Student: The target is a YlxR family protein from Thermicanus: MAVRKIPMRKCIACGTQRPKRELIRFVRTPEQEIFIDPKGKVSGRGAYLCADQHCYETAMKKKLLSRMLEIEISPETGERLQAEWGRILFEREREKRL
The starting design is an antibody Fv: VH: QVQLQQSGADLVRPGASVKLSCTASGFTITDSPMHWVKQRPEQGLEWIGRIYPGKGEIKYAPKFQDKATLTADTSSNTAYLQLSSLTSEDTAVYYCGRLIGKASWGQGTTLTVSS VL: DIVMTQSQKLMSTSVGDRVSITCKASQIVGGYVAWYQQKPGQSPKPLIYLAEQRQTGVPDRFTGSGSGTDFTLTINNVQSDDLADYFCLQSKSQPLTFGAGTKLELK
How does it sit?

Tutor: All structures and binding outcomes here are computed, not measured in a lab. Numbering is sequential along each chain; binder residues are marked heavy or light, and the rest are the target's.

Heavy R50 forms a salt bridge with E31, which heavy I100 and light Q94 also contact. Heavy Y52 and heavy P33 lie against strand residues Q32 and E33, while heavy T28 and heavy D31 hydrogen-bond to E76 and S74. Light L50 covers F35 and V42, light Y32 rests on T29, P30, V42 and S43, and light Q53 bonds to the I36 backbone.

Student: Is light G31->I neutral for binding?

Tutor: No, it is predicted to be very detrimental. The glycine grazes K41 and V42, and with isoleucine no reliable pose emerges. This arrangement may leave little room for a branched side chain.

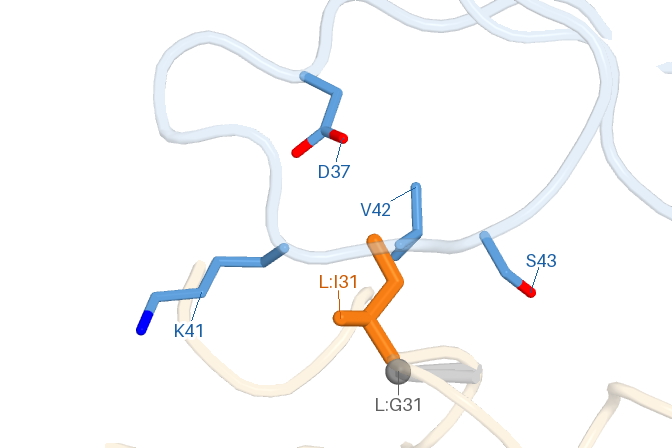
Light G31->I laid onto the earlier pose, with the old residue gray, the new one orange, and target D37, K41, V42 and S43 blue. Here and below, any dashes link polar atoms that lie close in one sampled model; the text follows the consensus of the predictions, so the two can differ.

Student: Rate heavy P33->F/heavy A103->P.

Tutor: Very harmful, by prediction. Heavy P33 rests on E33, while heavy A103 has no steady contact. The variant cannot be placed with confidence, and neither mutation can be singled out.

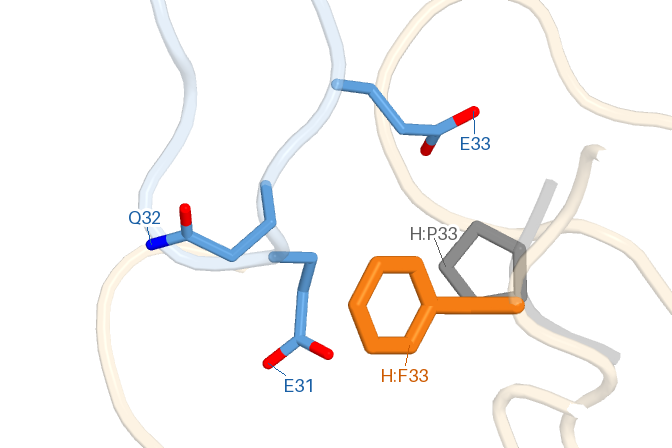
Heavy P33->F laid onto the earlier pose, near target E31, Q32 and E33.

Student: Does heavy K102->N retain less affinity than the starting design?

Tutor: No, it is predicted to hold more, and becomes the baseline. Lysine only brushes F35 and E84, whereas asparagine settles against R80. A short, neutral side chain probably suits that arginine better than another positive charge.

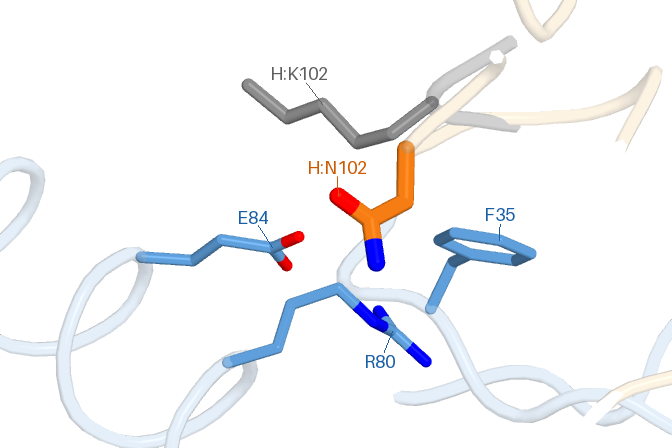
Heavy K102->N with target F35, R80 and E84.

Student: Following light L96->Y, how does the binder compare with the baseline?

Tutor: It is expected to bind worse. Leucine hardly reaches E31, while tyrosine presses against it and adds a hydrogen bond. However, heavy H35 loses E31 and heavy Y52 loses Q32, which may outweigh the gain.

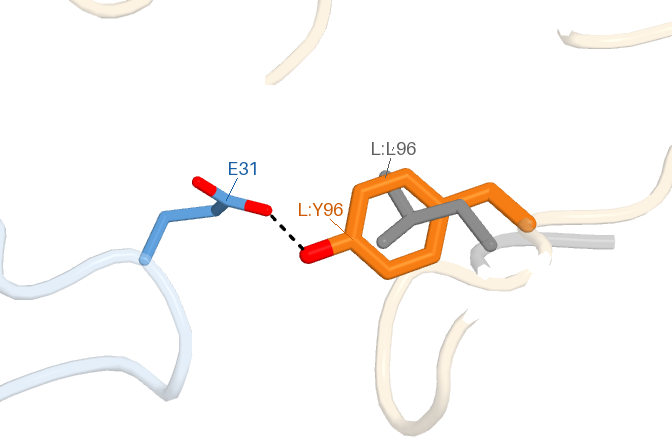
Light L96->Y with target E31.

Student: Does heavy P53->I push affinity up or down?

Tutor: Neither, according to the prediction. Both side chains lack steady target contact. A salt bridge appears between heavy R98 and E76 without evident benefit, so the baseline stays.

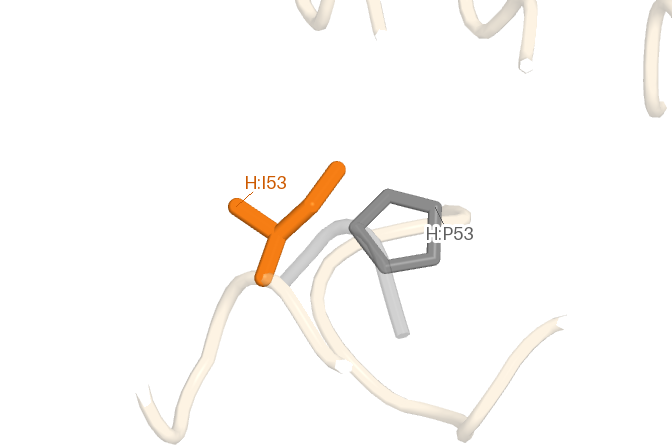
Heavy P53->I, with no target residue close enough to draw.

Student: Is light G31->I neutral on the present baseline?

Tutor: No, it is again predicted to be very detrimental. Glycine's faint contact with K41 and V42 gives way to an uncertain pose, so heavy N102 does not make this mutation tolerable.

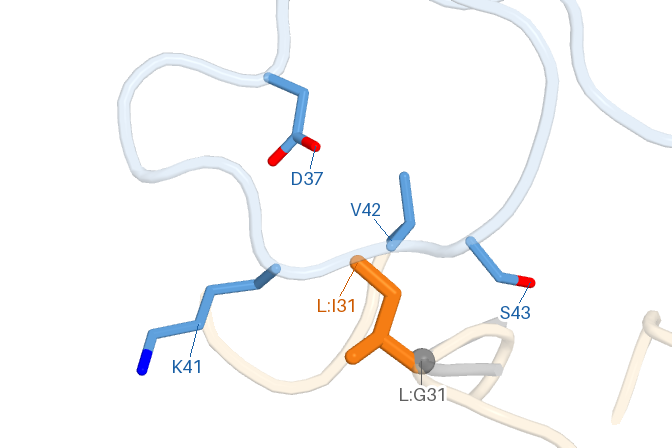
Light G31->I laid onto the earlier pose, beside target D37, K41, V42 and S43.

Student: Rate light G31->I/light Y32->M.

Tutor: Most likely neutral in modelled binding, so the baseline stays. The pose shifts and isoleucine lies against K41 and V42. Methionine keeps only V42 of the tyrosine's partners, giving up the S43 backbone bond. It nevertheless offsets the cost of isoleucine alone, perhaps by letting the binder reseat.

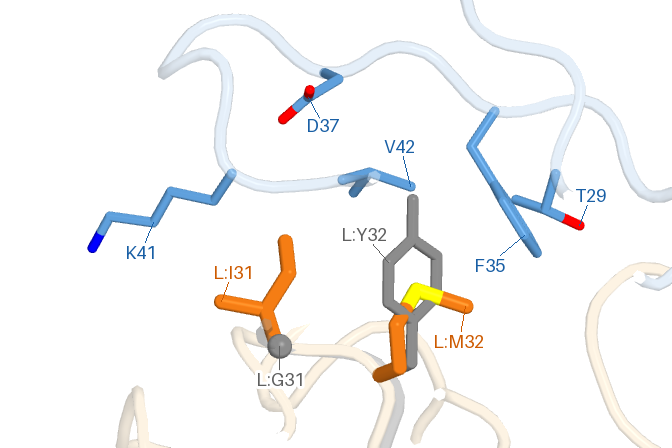
Light G31->I/light Y32->M near target T29, F35, D37, K41 and V42, with the old binder laid onto the new pose.

Student: Does light G31->I/light L96->W retain less affinity than the baseline?

Tutor: Yes, it is predicted to retain less. In a shifted pose, isoleucine meets only K41, and tryptophan loses leucine's marginal touch on E31. Heavy P33 also leaves E33, and heavy D31 leaves S74. The drop is smaller than with isoleucine alone.

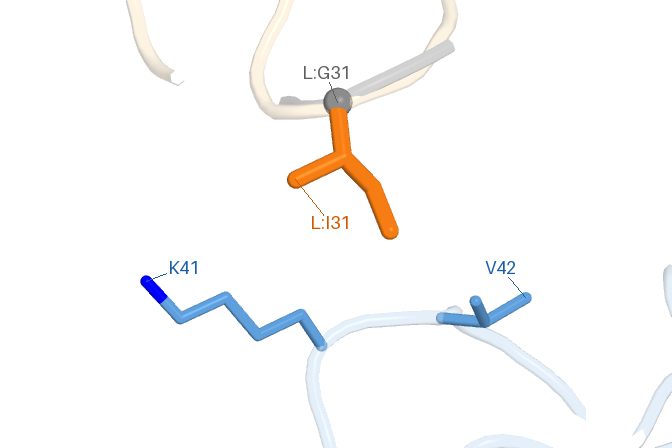
Light G31->I near target K41 and V42, with the old binder laid onto the new pose.

Student: How does binding compare after heavy T28->V/light S91->T?

Tutor: It is computed to be far worse. Valine lacks the hydroxyl of heavy T28, and the hydrogen bond to E76 disappears. Light position 91 skims P30 and E31 either way. The lost bond may matter, but this trial cannot separate the mutations.

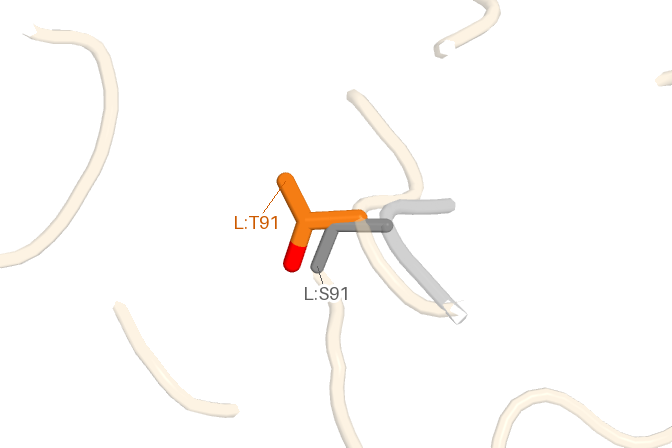
Light S91->T, with no target residue close enough to draw.

Student: Which way does heavy G101->F move affinity?

Tutor: Sharply down, in the prediction. Glycine just reaches F35, while phenylalanine lies against F35 and R80. Yet heavy Y52 and light Q53 lose their bonds to the Q32 and I36 backbones, suggesting that the ring disturbs the fit along the strand.

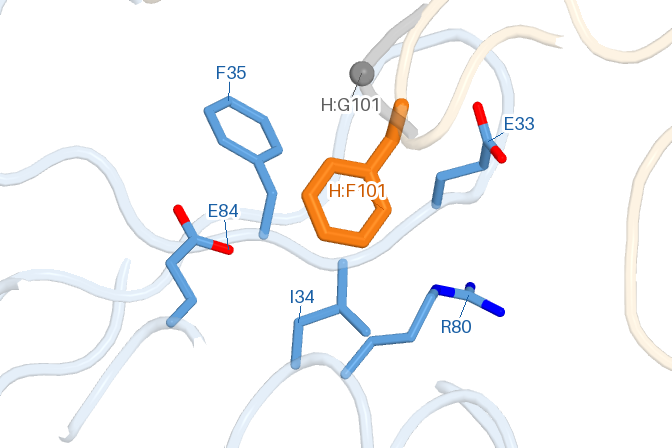
Heavy G101->F with target E33, I34, F35, R80 and E84.

Student: Is heavy P33->R/heavy R50->L a neutral change?

Tutor: No, it is predicted to be highly detrimental. The new arginine trades proline's E33 contact for bonds to the E31 and Q32 backbones, while leucine cannot keep the E31 salt bridge. Heavy Y52 loses Q32 too. Leaving that glutamate without its charged partner is plausibly costly, though neither mutation is tried alone.

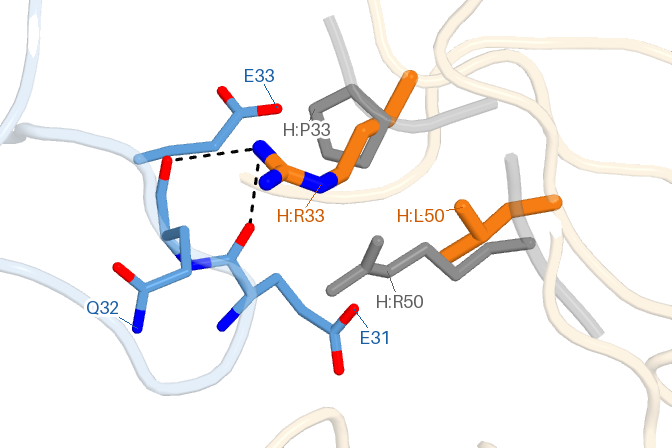
Heavy P33->R/heavy R50->L with target E31, Q32 and E33.

Student: Rate heavy G101->S.

Tutor: Very harmful to predicted binding. Where glycine only grazes F35, serine contacts it and hydrogen-bonds to E33, but heavy Y52 again loses its Q32 backbone bond. Since small and large replacements both fare badly, the loop may need glycine's compactness or backbone freedom.

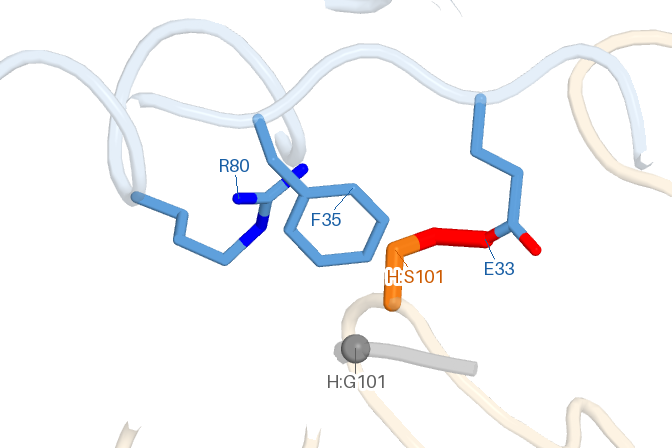
Heavy G101->S near target E33, F35 and R80, with the old binder laid onto the new pose.

Student: Does light Y49->L retain less affinity than the baseline?

Tutor: No, it is expected to retain about the same, and is not kept. This framework tyrosine only brushes F35 and E84. Leucine makes firmer hydrophobic contact with F35, but losses elsewhere, including heavy P33 against E33, may cancel that.

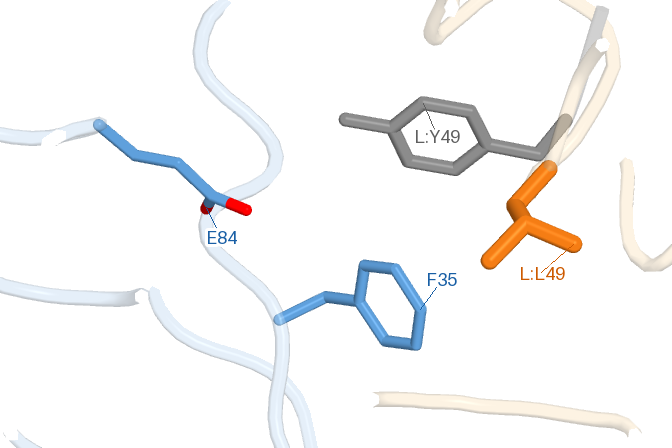
Light Y49->L with target F35 and E84.

Student: Following heavy D31->G/light L50->V, how does the binder compare?

Tutor: It is modelled to bind far worse. Glycine removes a negative charge near E76 but also the S74 contact. Valine, shorter than leucine, keeps F35 and loses V42. Either loss could contribute.

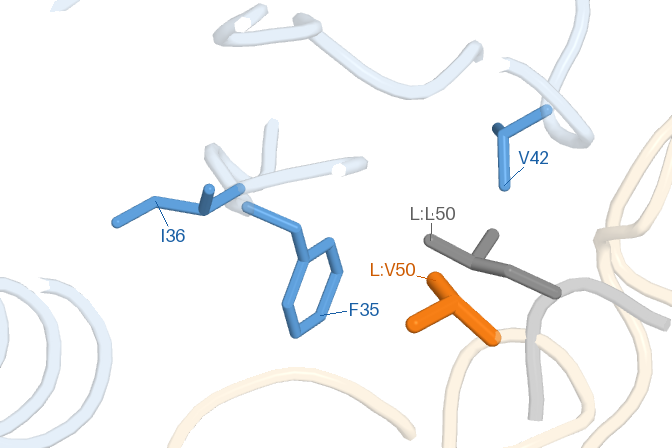
Light L50->V with target F35, I36 and V42.

Student: Does heavy Y52->I/light G31->I push affinity up or down?

Tutor: Up, by prediction, making this the new baseline. Heavy I52 gives up tyrosine's Q32 backbone bond and lies against both E31 and Q32. The pose shifts, light I31 fits against K41 and V42, and heavy K55, heavy R98 and heavy I100 gain Q32, E76 and F35, respectively. Light G31->I alone fares badly, so the smaller heavy residue probably permits a seating that accommodates it. What heavy Y52->I does alone is unknown.

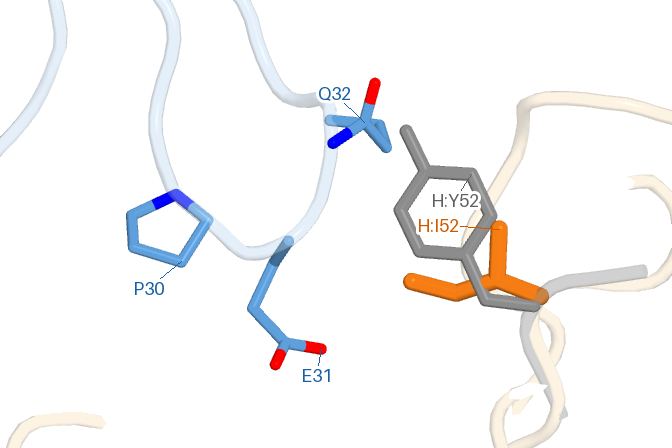
Heavy Y52->I near target P30, E31 and Q32, with the old binder laid onto the new pose.

Student: Is light L96->W neutral here?

Tutor: Yes, it is predicted to be neutral, and the baseline stays. Neither leucine nor tryptophan steadily touches the target in this pose. Light S67 loses its hydrogen bond to K41 at no apparent cost.

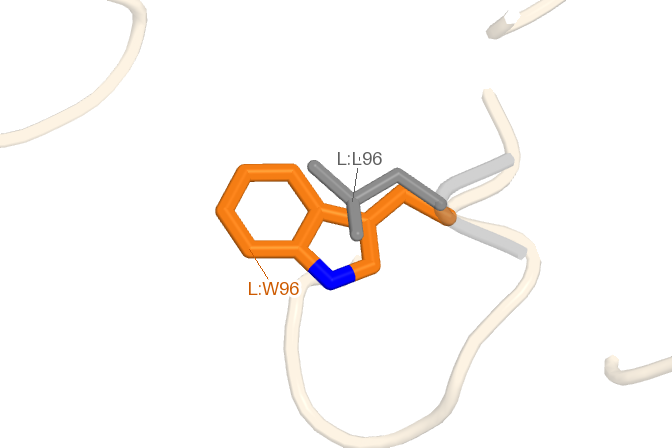
Light L96->W, with no target residue close enough to draw.

Student: Rate heavy N102->Y/light R54->D.

Tutor: Very harmful, as computed. Heavy N102 sits against E76 and hydrogen-bonds to T77 and R80, while light R54 bonds through its backbone to R87 despite their like charges. Aspartate might seem to suit R87, and tyrosine may crowd the helix, but without a dependable pose the contacts cannot settle the cause.

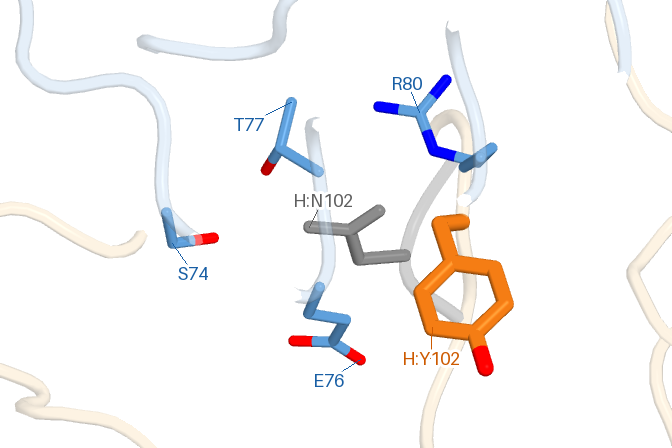
Heavy N102->Y laid onto the earlier pose, near target S74, E76, T77 and R80.

Student: Which design is best overall?

Tutor: The one carrying heavy Y52->I/heavy K102->N/light G31->I. It has a confidently modelled interface and is predicted to bind far better than the start. Its sequence is: VH: QVQLQQSGADLVRPGASVKLSCTASGFTITDSPMHWVKQRPEQGLEWIGRIIPGKGEIKYAPKFQDKATLTADTSSNTAYLQLSSLTSEDTAVYYCGRLIGNASWGQGTTLTVSS VL: DIVMTQSQKLMSTSVGDRVSITCKASQIVGIYVAWYQQKPGQSPKPLIYLAEQRQTGVPDRFTGSGSGTDFTLTINNVQSDDLADYFCLQSKSQPLTFGAGTKLELK

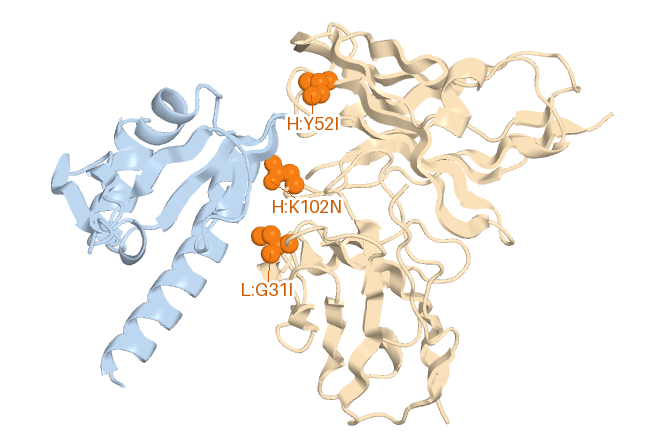
The whole final complex, with the target pale blue, the binder pale orange, and side chains that differ from the start as orange spheres.

Student: What does this target want from a binder?

Tutor: The predictions favor hydrophobic cover over F35 and V42, supplied by heavy I100, light I31, light Y32, light Y49 and light L50. Around that patch they favor arginines at heavy 50 and 98 to pair with E31 and E76, compact nonpolar residues at heavy 33 and 52 along E31 to E33, and a small, neutral hydrogen-bonding residue at heavy 102 facing T77 and R80. Light Y32 and light Q53 add bonds to the target backbone.

They disfavor replacing heavy G101, putting tyrosine at light 96, and introducing light I31 without an accommodating partner such as heavy I52. Paired mutations that remove heavy T28, heavy P33, heavy R50, heavy N102 or light L50 also fare badly, though individual blame is uncertain. Extra contacts at one position often come with losses elsewhere, so judge each mutation by how the whole binder sits.